# Nanobody substitutions against a bacterial phosphoesterase

Target, a bacterial phosphoesterase or possibly one domain of it: MKIAVLSDTHGNYPLAIKMLDRISDLDCIIHLGDVLHDADIIEQALCIPVIKLAGNCDSSPKVKREFLLNICGKSIFLSHGDLYRVKSGIGRIYEKAFSVSADIVLYGHTHVPAVQKKGEILLVNPGSLKEAEVPQSLAIIHLNDTEASAEIILVKDVDLSETLFA

Starting nanobody (VHH): QVQLVESGGGLVQAGGSLRLSCAASGYTFSILEMGWFRQAPGKEREGVAAMDIGNGKTLYADSVKGRFTISRDKGKNTVYLQMDSLKPEDTATYYCAALVLRRGGGFTIQWGQGTQVTVSS

Predicted starting complex, target first:
Amino acid sequence: MKIAVLSDTHGNYPLAIKMLDRISDLDCIIHLGDVLHDADIIEQALCIPVIKLAGNCDSSPKVKREFLLNICGKSIFLSHGDLYRVKSGIGRIYEKAFSVSADIVLYGHTHVPAVQKKGEILLVNPGSLKEAEVPQSLAIIHLNDTEASAEIILVKDVDLSETLFA
Amino acid sequence: QVQLVESGGGLVQAGGSLRLSCAASGYTFSILEMGWFRQAPGKEREGVAAMDIGNGKTLYADSVKGRFTISRDKGKNTVYLQMDSLKPEDTATYYCAALVLRRGGGFTIQWGQGTQVTVSS
Repeated sequence: MKIAVLSDTHGNYPLAIKMLDRISDLDCIIHLGDVLHDADIIEQALCIPVIKLAGNCDSSPKVKREFLLNICGKSIFLSHGDLYRVKSGIGRIYEKAFSVSADIVLYGHTHVPAVQKKGEILLVNPGSLKEAEVPQSLAIIHLNDTEASAEIILVKDVDLSETLFA
Repeated sequence: QVQLVESGGGLVQAGGSLRLSCAASGYTFSILEMGWFRQAPGKEREGVAAMDIGNGKTLYADSVKGRFTISRDKGKNTVYLQMDSLKPEDTATYYCAALVLRRGGGFTIQWGQGTQVTVSS
């Protein structure tokens, strides 16, 4: 199973769509918030299921701030990360994930991509696709019955030459 | 499907102004960029101005910088080209264009029908 993870797009859904179009065989997309409007546009444009949550810049009471998902026998905790003060470290979100027996944590908010393992928990931050961010990135999660892995995809490493003036 | 409808072309004297409009309809969530091209008789079509629909970033041809301005409405479905200080060499058919995600992946350019701009001396 192949899952794309995005966060902190901040209006830059055209870049998100261009990046996602380069990835073959996506089963679903997870957008970790900031902002929900981008996630809605991505879902409609690509016709791939998008799991969405609200970030600190979102003001939608109908959309959750966090989830616990079960996919391919893995338990995945999703949060934008601001509720766990992830800019000050992963300790709080790790403790939450441990308390709910999560195998994987997906978080954003810092605009800094990361793949970390603490104990048996895989913690992934896809980074940001905000305009002028350095680096701009997303993550890919690979799942099967026995294993889970993550990789960070940097925008600078992908050929996105197709534009109106190209 | 995306459809583009231009308006605002016409005849104007040199030094004058015109404002072109391009309204997008249909599956507008697939639009990534919108912009304007022009083609004078006997010449190749050239880019004039473009806008990234998500973040509003703009790009201009050198020949129109400082004279032409691309903008959009709040709904992001209509873009405008404000053309000031018009010169006879700006005489062309002006085309709205959109960079559009295709069903099944990849991108294509959707074109409007064009609107004539004629600048007399």

The site on the target includes two helical stretches, one carrying Y13, P14, I17, K18 and D21, the other I41, Q44, A45 and L46. Loops supply the rest: H10 to N12, E131, and the C-terminal tail from E162 to A166. Numbering runs sequentially along each chain and follows no antibody scheme.

Every structure and every effect on binding described here comes from computation, with no experiment behind it. Each variant is built on the current lead, initially the starting nanobody, and compared with it.

## S30→L

Binder S30, in CDR1, has no stable contact with the target. Leucine here is predicted to be harmful, and the starting design remains the lead. The variant cannot be placed reliably on the target, so there are no contacts to explain the result.

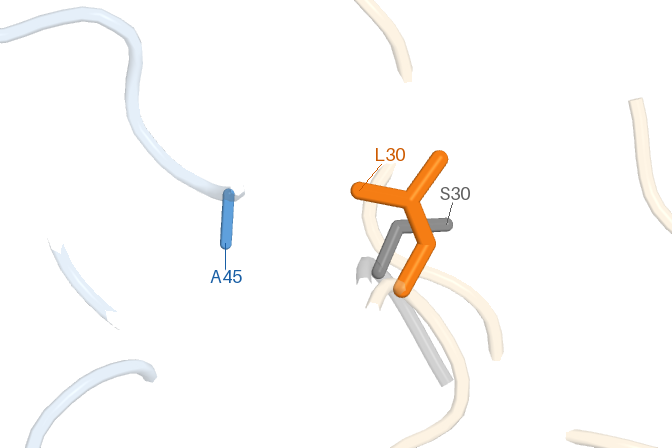
S30→L near target A45, with the old side chain in gray, the new one in orange and target residues in blue. The close-ups each come from a single predicted structure, whose polar contacts are dashed; the text goes by what most predictions agree on, which may be fewer bonds.

## R103→Y

Binder R103 sits in CDR3 and makes no lasting contact with the target. With tyrosine in its place, the design ranks far lower. Its binding mode is uncertain, which leaves the cause unknown, but a residue without steady contacts is evidently not always free to change.

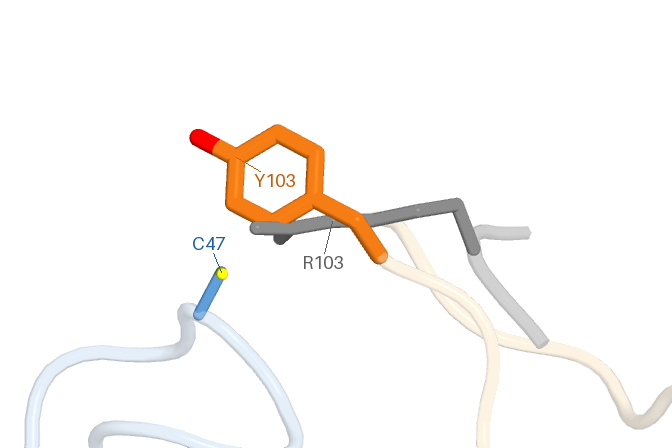
R103→Y, shown with target C47.

## G54→Y

In CDR2, binder G54 only grazes target G11, Y13 and P14. Tyrosine is predicted to destabilize the complex severely, and no reliable pose emerges. A large ring may not fit this close to the target, or the loop may need backbone angles that glycine adopts most easily.

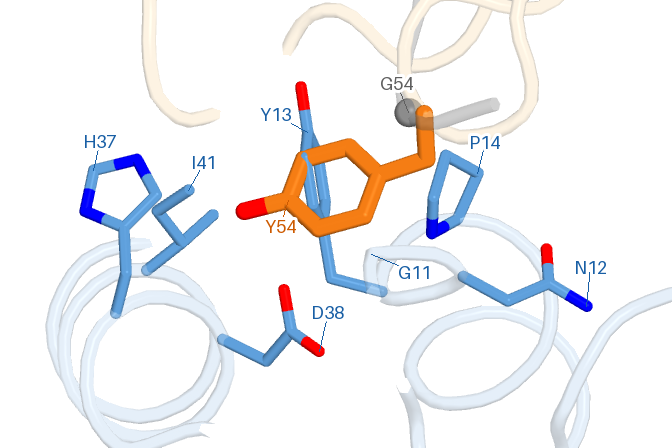
G54→Y, with the variant laid onto the earlier design's pose, among target G11, N12, Y13, P14, H37, D38 and I41.

## L59→Q

Binder L59, in CDR2, rests against F165 in the target's tail. The glutamine variant is predicted to bind worse. Q59 still meets F165 and binder A50 gains contact with target L164, but framework residue F37 loses its contact with F165. A polar amide is probably a poorer partner than leucine for this aromatic ring.

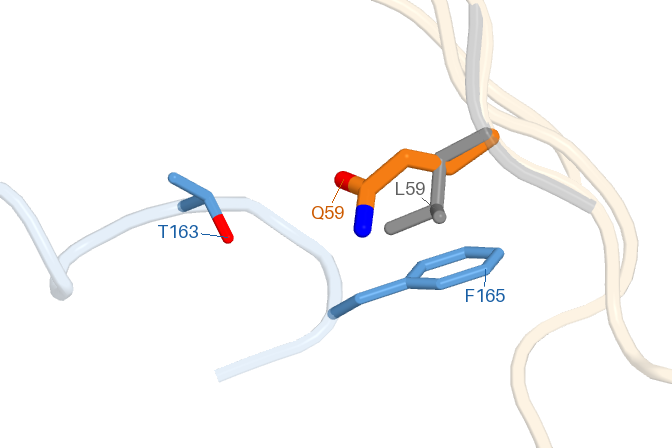
L59→Q beside target T163 and F165, with the old binder laid onto the new pose.

## Y27→M/I31→W

Both substitutions fall in CDR1, where binder Y27 hydrogen-bonds to the backbone of target Q44 and binder I31 brushes target Y13. The pair ranks lower than the current lead. No dependable pose is found. Removing the tyrosine hydroxyl or adding the bulky indole could each be responsible, and this variant cannot separate them.

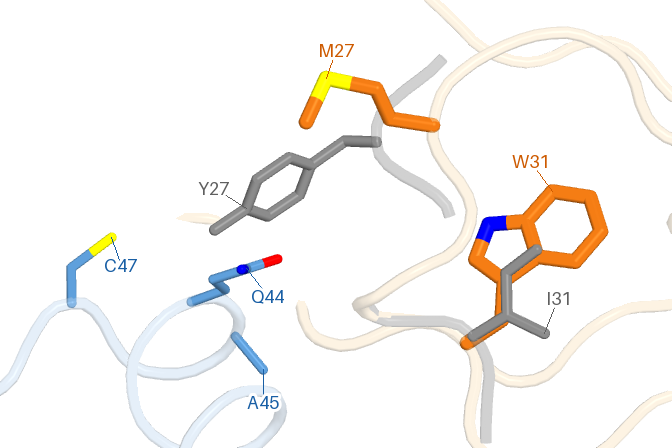
Y27→M/I31→W, shown with target Q44, A45 and C47.

## D52→N

Binder D52, in CDR2, lies against target P14. Asparagine, similar in shape but uncharged, is predicted to be helpful, and this variant becomes the current lead.

N52 keeps the P14 contact and adds a hydrogen bond to target N12. Its neighbours adjust: binder N55 trades its hydrogen bond to N12 and its packing against target E131 for a hydrogen bond to E131, while binder K57 forms a salt bridge with the same glutamate. Replacing a negative charge with an amide that can donate hydrogen bonds plausibly lets CDR2 build a better polar network near this acidic residue.

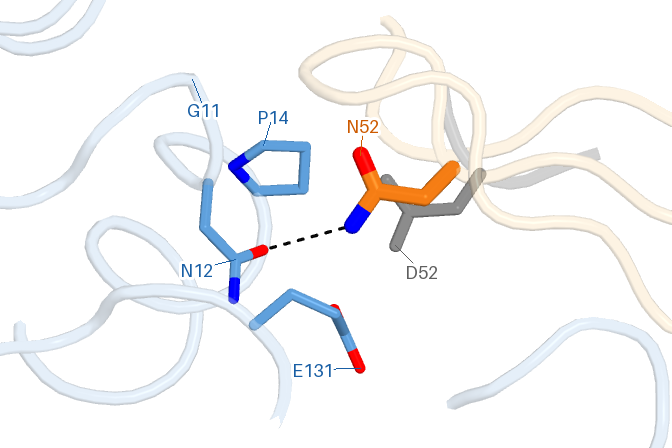
D52→N among target G11, N12, P14 and E131.

## S30→L with N52 in place

Binder S30 still has no stable target contact, and leucine is now tried in the lead that carries N52. This time it is predicted to be harmless, ranking about the same, and it is not carried forward.

L30 reaches target Y13 and I41. Binder E33 gains a hydrogen bond to target T163, and binder A97 and F107 pick up target L164 and I17, respectively. Meanwhile binder F29 loses target Q44, and binder L99 loses T163. These gains and losses may cancel. The contrast with the earlier S30→L variant suggests that a substitution's effect depends on the rest of the binder.

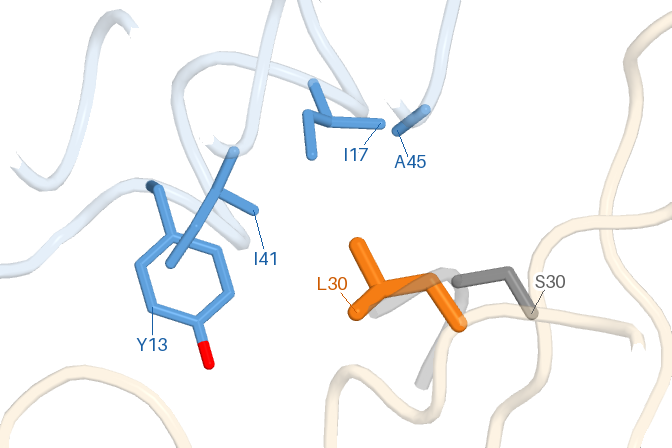
S30→L, shown with target Y13, I17, I41 and A45.

## L101→Y

Binder L101, in CDR3, touches both helical stretches of the target, at I17, D21 and A45. With tyrosine the modelled interface improves, and the variant takes over as the lead.

Y101 retains those contacts, extends to target L46 and hydrogen-bonds to D21. Elsewhere, binder F29 gains contact with A45, and binder E33 gains a hydrogen bond to target T163. Tyrosine seems to suit this mixed surface because its ring can cover nonpolar side chains while its hydroxyl can pair with the carboxylate beside them.

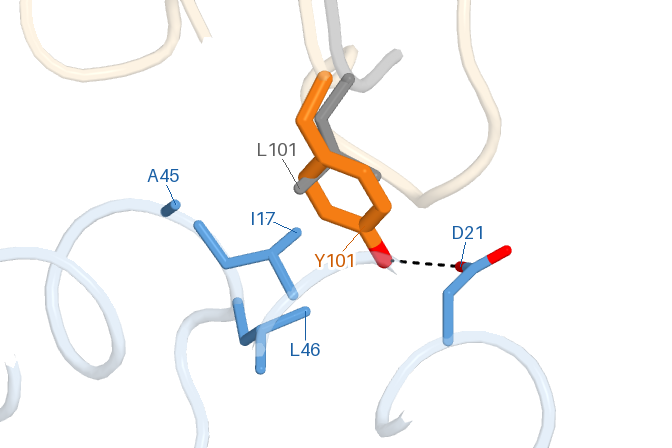
L101→Y among target I17, D21, A45 and L46.

## I31→M/E33→L

In CDR1, binder I31 makes only glancing contact with target Y13. Binder E33 forms a salt bridge with target K18, hydrogen-bonds to target T163 and the backbone of L164, and lies against both of these tail residues. The double substitution is predicted to be very harmful. The variant has no trustworthy pose. Leucine can make none of the glutamate's polar bonds, so E33→L is the likelier cause, although I31→M may contribute.

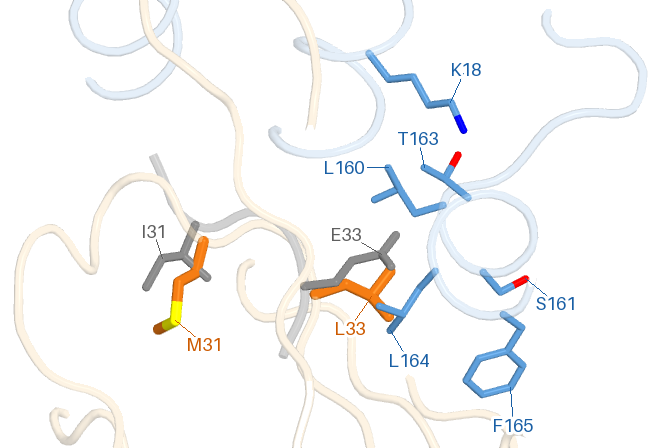
I31→M/E33→L, shown with target K18, L160, S161, T163, L164 and F165.

## Y27→L/F107→L

In the current lead, binder Y27 of CDR1 only skims target Q44, while binder F107 of CDR3 lies against target K18, D21 and E162. With leucine at both positions, the design is predicted to bind worse. L27 has no persistent contact, and L107 keeps only E162. Reduced coverage of K18 and D21 is a reasonable explanation, though the two substitutions are not tested separately.

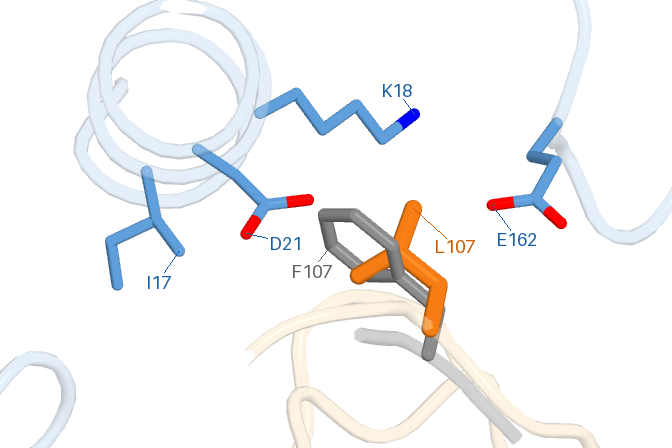
F107→L, shown with target I17, K18, D21 and E162.

## N52→Y

Binder N52, in CDR2, hydrogen-bonds to target N12 and sits against P14. With tyrosine, the modelled interface deteriorates sharply. Y52 loses both interactions and just reaches target K18. Binder N55 gains packing against target E131 but loses a backbone hydrogen bond with target G11. Binder K57 no longer packs against E131, and the bond from binder E33 to target T163 disappears. The ring is probably too large for this spot and disturbs its neighbours.

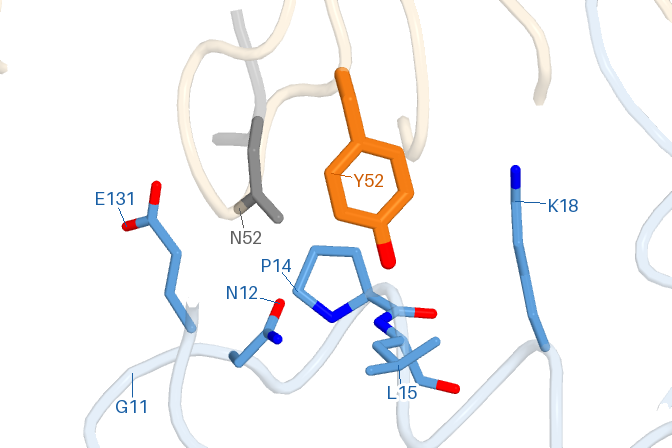
N52→Y among target G11, N12, P14, L15, K18 and E131.

## F107→G

This substitution removes the CDR3 side chain of binder F107, which covers target K18, D21 and E162. The variant ranks far lower. G107 is left with a marginal contact to E162, and binder E33 loses its hydrogen bond to target T163, although binder F37 gains contact with target F165. Charged side chains have carbon stems that a ring can lie on, and losing that packing is the likely cost. Glycine may also loosen the loop.

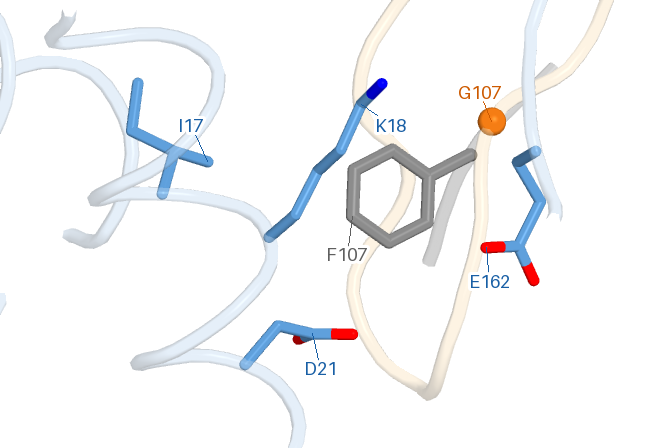
F107→G, shown with target I17, K18, D21 and E162.

## I53→A/T108→K

Binder I53, in CDR2, lightly touches target Y13, and binder T108, in CDR3, has no regular partner on the target. Together the substitutions are predicted to stabilize the complex, and both pass into the current lead.

A53 grazes target Y13 and P14, and K108 makes no steady contact, so the contacts do not explain the gain. A smaller residue may help CDR2 settle, or the added positive charge may complement the site's acidic residues. Neither substitution can be credited alone.

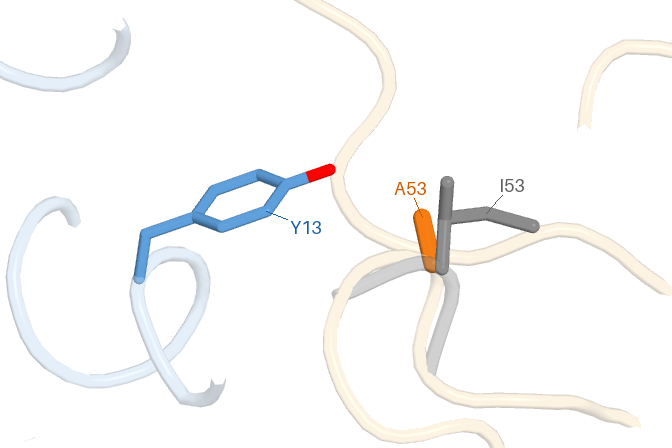
I53→A beside target Y13.

## N52→R

Arginine replaces binder N52, the CDR2 residue that bonds to target N12 and contacts P14. The variant is predicted to bind much worse. R52 keeps P14 and forms a salt bridge with target E131, while binder A53 packs against target Y13 and the backbone of binder G54 hydrogen-bonds to it. The bond to N12, however, is gone. Aspartate, tyrosine and arginine all lack that bond and all rank below asparagine, which suggests that a compact, neutral amide matters more here than extra contacts.

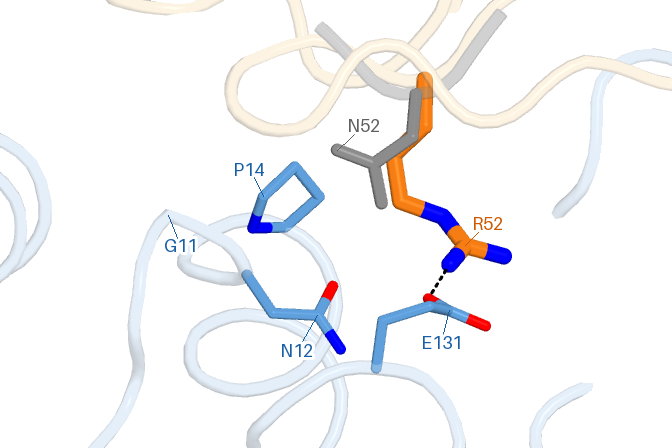
N52→R among target G11, N12, P14 and E131.

## G106→R

Binder G106, in CDR3, is in slight contact with target D21. Arginine is predicted to destabilize the complex. R106 finds no stable partner, although binder R103 gains contact with target C47. The contacts offer little explanation, but the loop may rely on glycine's flexibility.

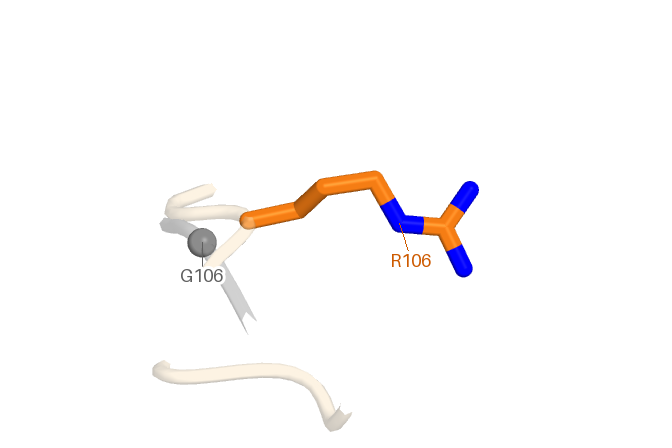
G106→R, with no target residue close enough to be drawn.

## F29→I/F107→N

Binder F29, in CDR1, rests on target Q44 and A45, and binder F107, in CDR3, on target K18, D21 and E162. When both rings are replaced, the design ranks lower.

I29 contacts target I41 and Q44. N107 packs against E162 and hydrogen-bonds to it through both side chain and backbone, but leaves K18 and D21. Binder Y27 and R103 gain hydrogen bonds to the backbones of target Q44 and L46, respectively, and the backbone of binder G105 bonds to D21, while binder E33 loses its bond to target T163. The new hydrogen bonds, which compete with water, may not repay the lost aromatic packing. Each substitution's share is unknown.

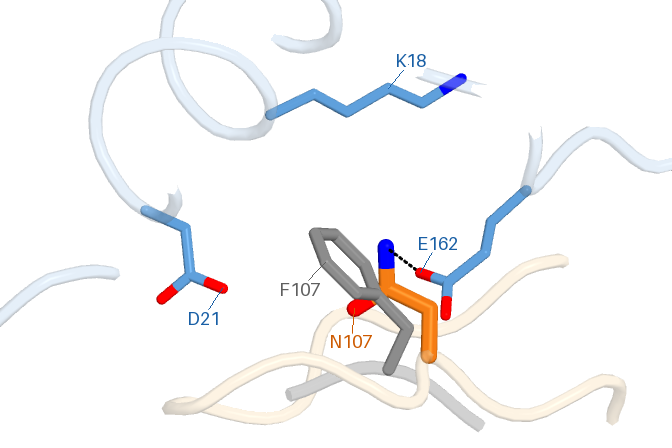
F107→N, shown with target K18, D21 and E162.

## L32→V/Y101→L

Binder L32, in CDR1, sits against target P14, I17 and K18. Binder Y101, in CDR3, contacts target I17, D21, A45 and L46 and hydrogen-bonds to D21. Shortening the first and returning the second to leucine is predicted to be strongly harmful.

V32 keeps the same partners. L101 loses I17 and the bond to D21. Binder F107 picks up I17, and binder E33 loses its bond to target T163. The result agrees with the earlier preference for tyrosine at 101, though looser packing by valine may add to the loss.

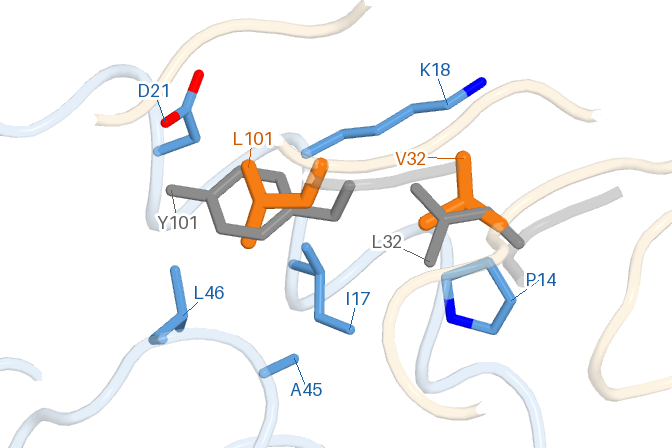
L32→V/Y101→L among target P14, I17, K18, D21, A45 and L46.

## E33→T

Binder E33, in CDR1, links helix and tail through its salt bridge to target K18 and its hydrogen bonds to target T163 and the L164 backbone. With threonine, the modelled interface deteriorates greatly. T33 retains only packing against L164. Binder L99 also loses L164, and binder F107 loses target E162. Threonine is polar, but it is uncharged and probably too short to span these partners. This single substitution supports the idea that losing glutamate also hurts the I31→M/E33→L variant.

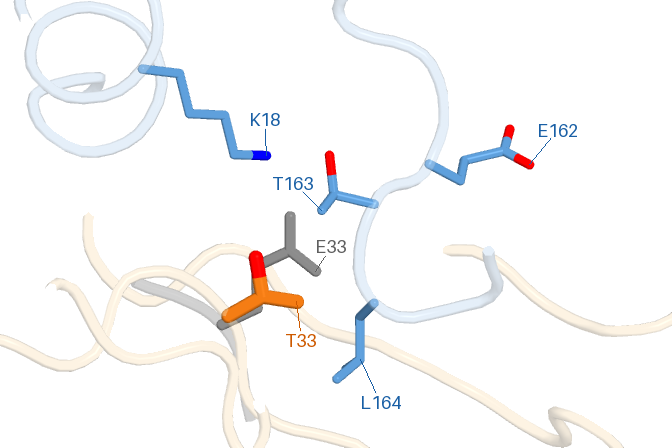
E33→T, shown with target K18, E162, T163 and L164.

## D52→N/I53→A/L101→Y/T108→K

The best design overall carries these four substitutions. It ranks far higher than the starting nanobody, and its interface is predicted with confidence.

Final sequence: QVQLVESGGGLVQAGGSLRLSCAASGYTFSILEMGWFRQAPGKEREGVAAMNAGNGKTLYADSVKGRFTISRDKGKNTVYLQMDSLKPEDTATYYCAALVYRRGGGFKIQWGQGTQVTVSS

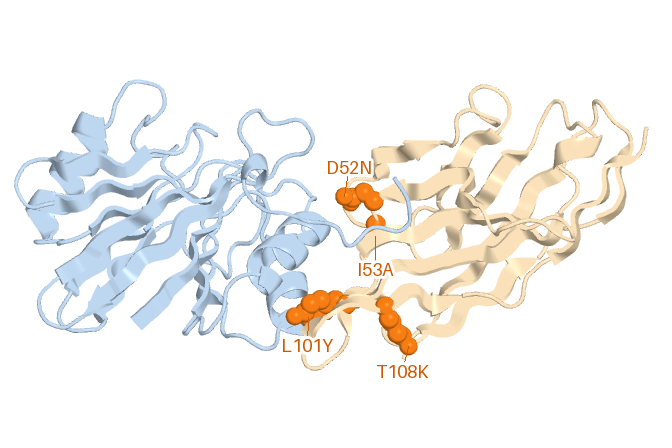
The whole final complex, with the target in pale blue, the binder in pale orange and the side chains that differ from the start as orange spheres.

## What this target wants from a binder

The predictions favor precisely sized polar residues at two binder positions. Glutamate at 33 ties target K18 to the tail, and asparagine at 52 bonds to target N12, with binder N55 and K57 engaging target E131 nearby. In CDR3 they favor aromatic rings: tyrosine at 101 to span both helical stretches and bond to target D21, and phenylalanine at 107 to cover target K18, D21 and E162.

Nonpolar side chains make up most of the remaining modelled interface. Binder F29 and L32 lie on the helices, while binder F37, A50, L59, L99 and I109 gather around target L164 and F165. Of these, only position 59 is tested alone, and there leucine is preferred to glutamine. Binder A53 and K108 are favored as a pair, for reasons that remain unclear.

The predictions argue against bulky or charged residues at binder position 52, shorter uncharged ones at 33, and loss of the rings at 101 and 107. They also disfavor tyrosine in place of binder G54 or R103 and arginine in place of G106, even though those residues have little direct contact with the target. Added contacts alone are a poor guide, since several variants gain hydrogen bonds or a salt bridge and still rank lower.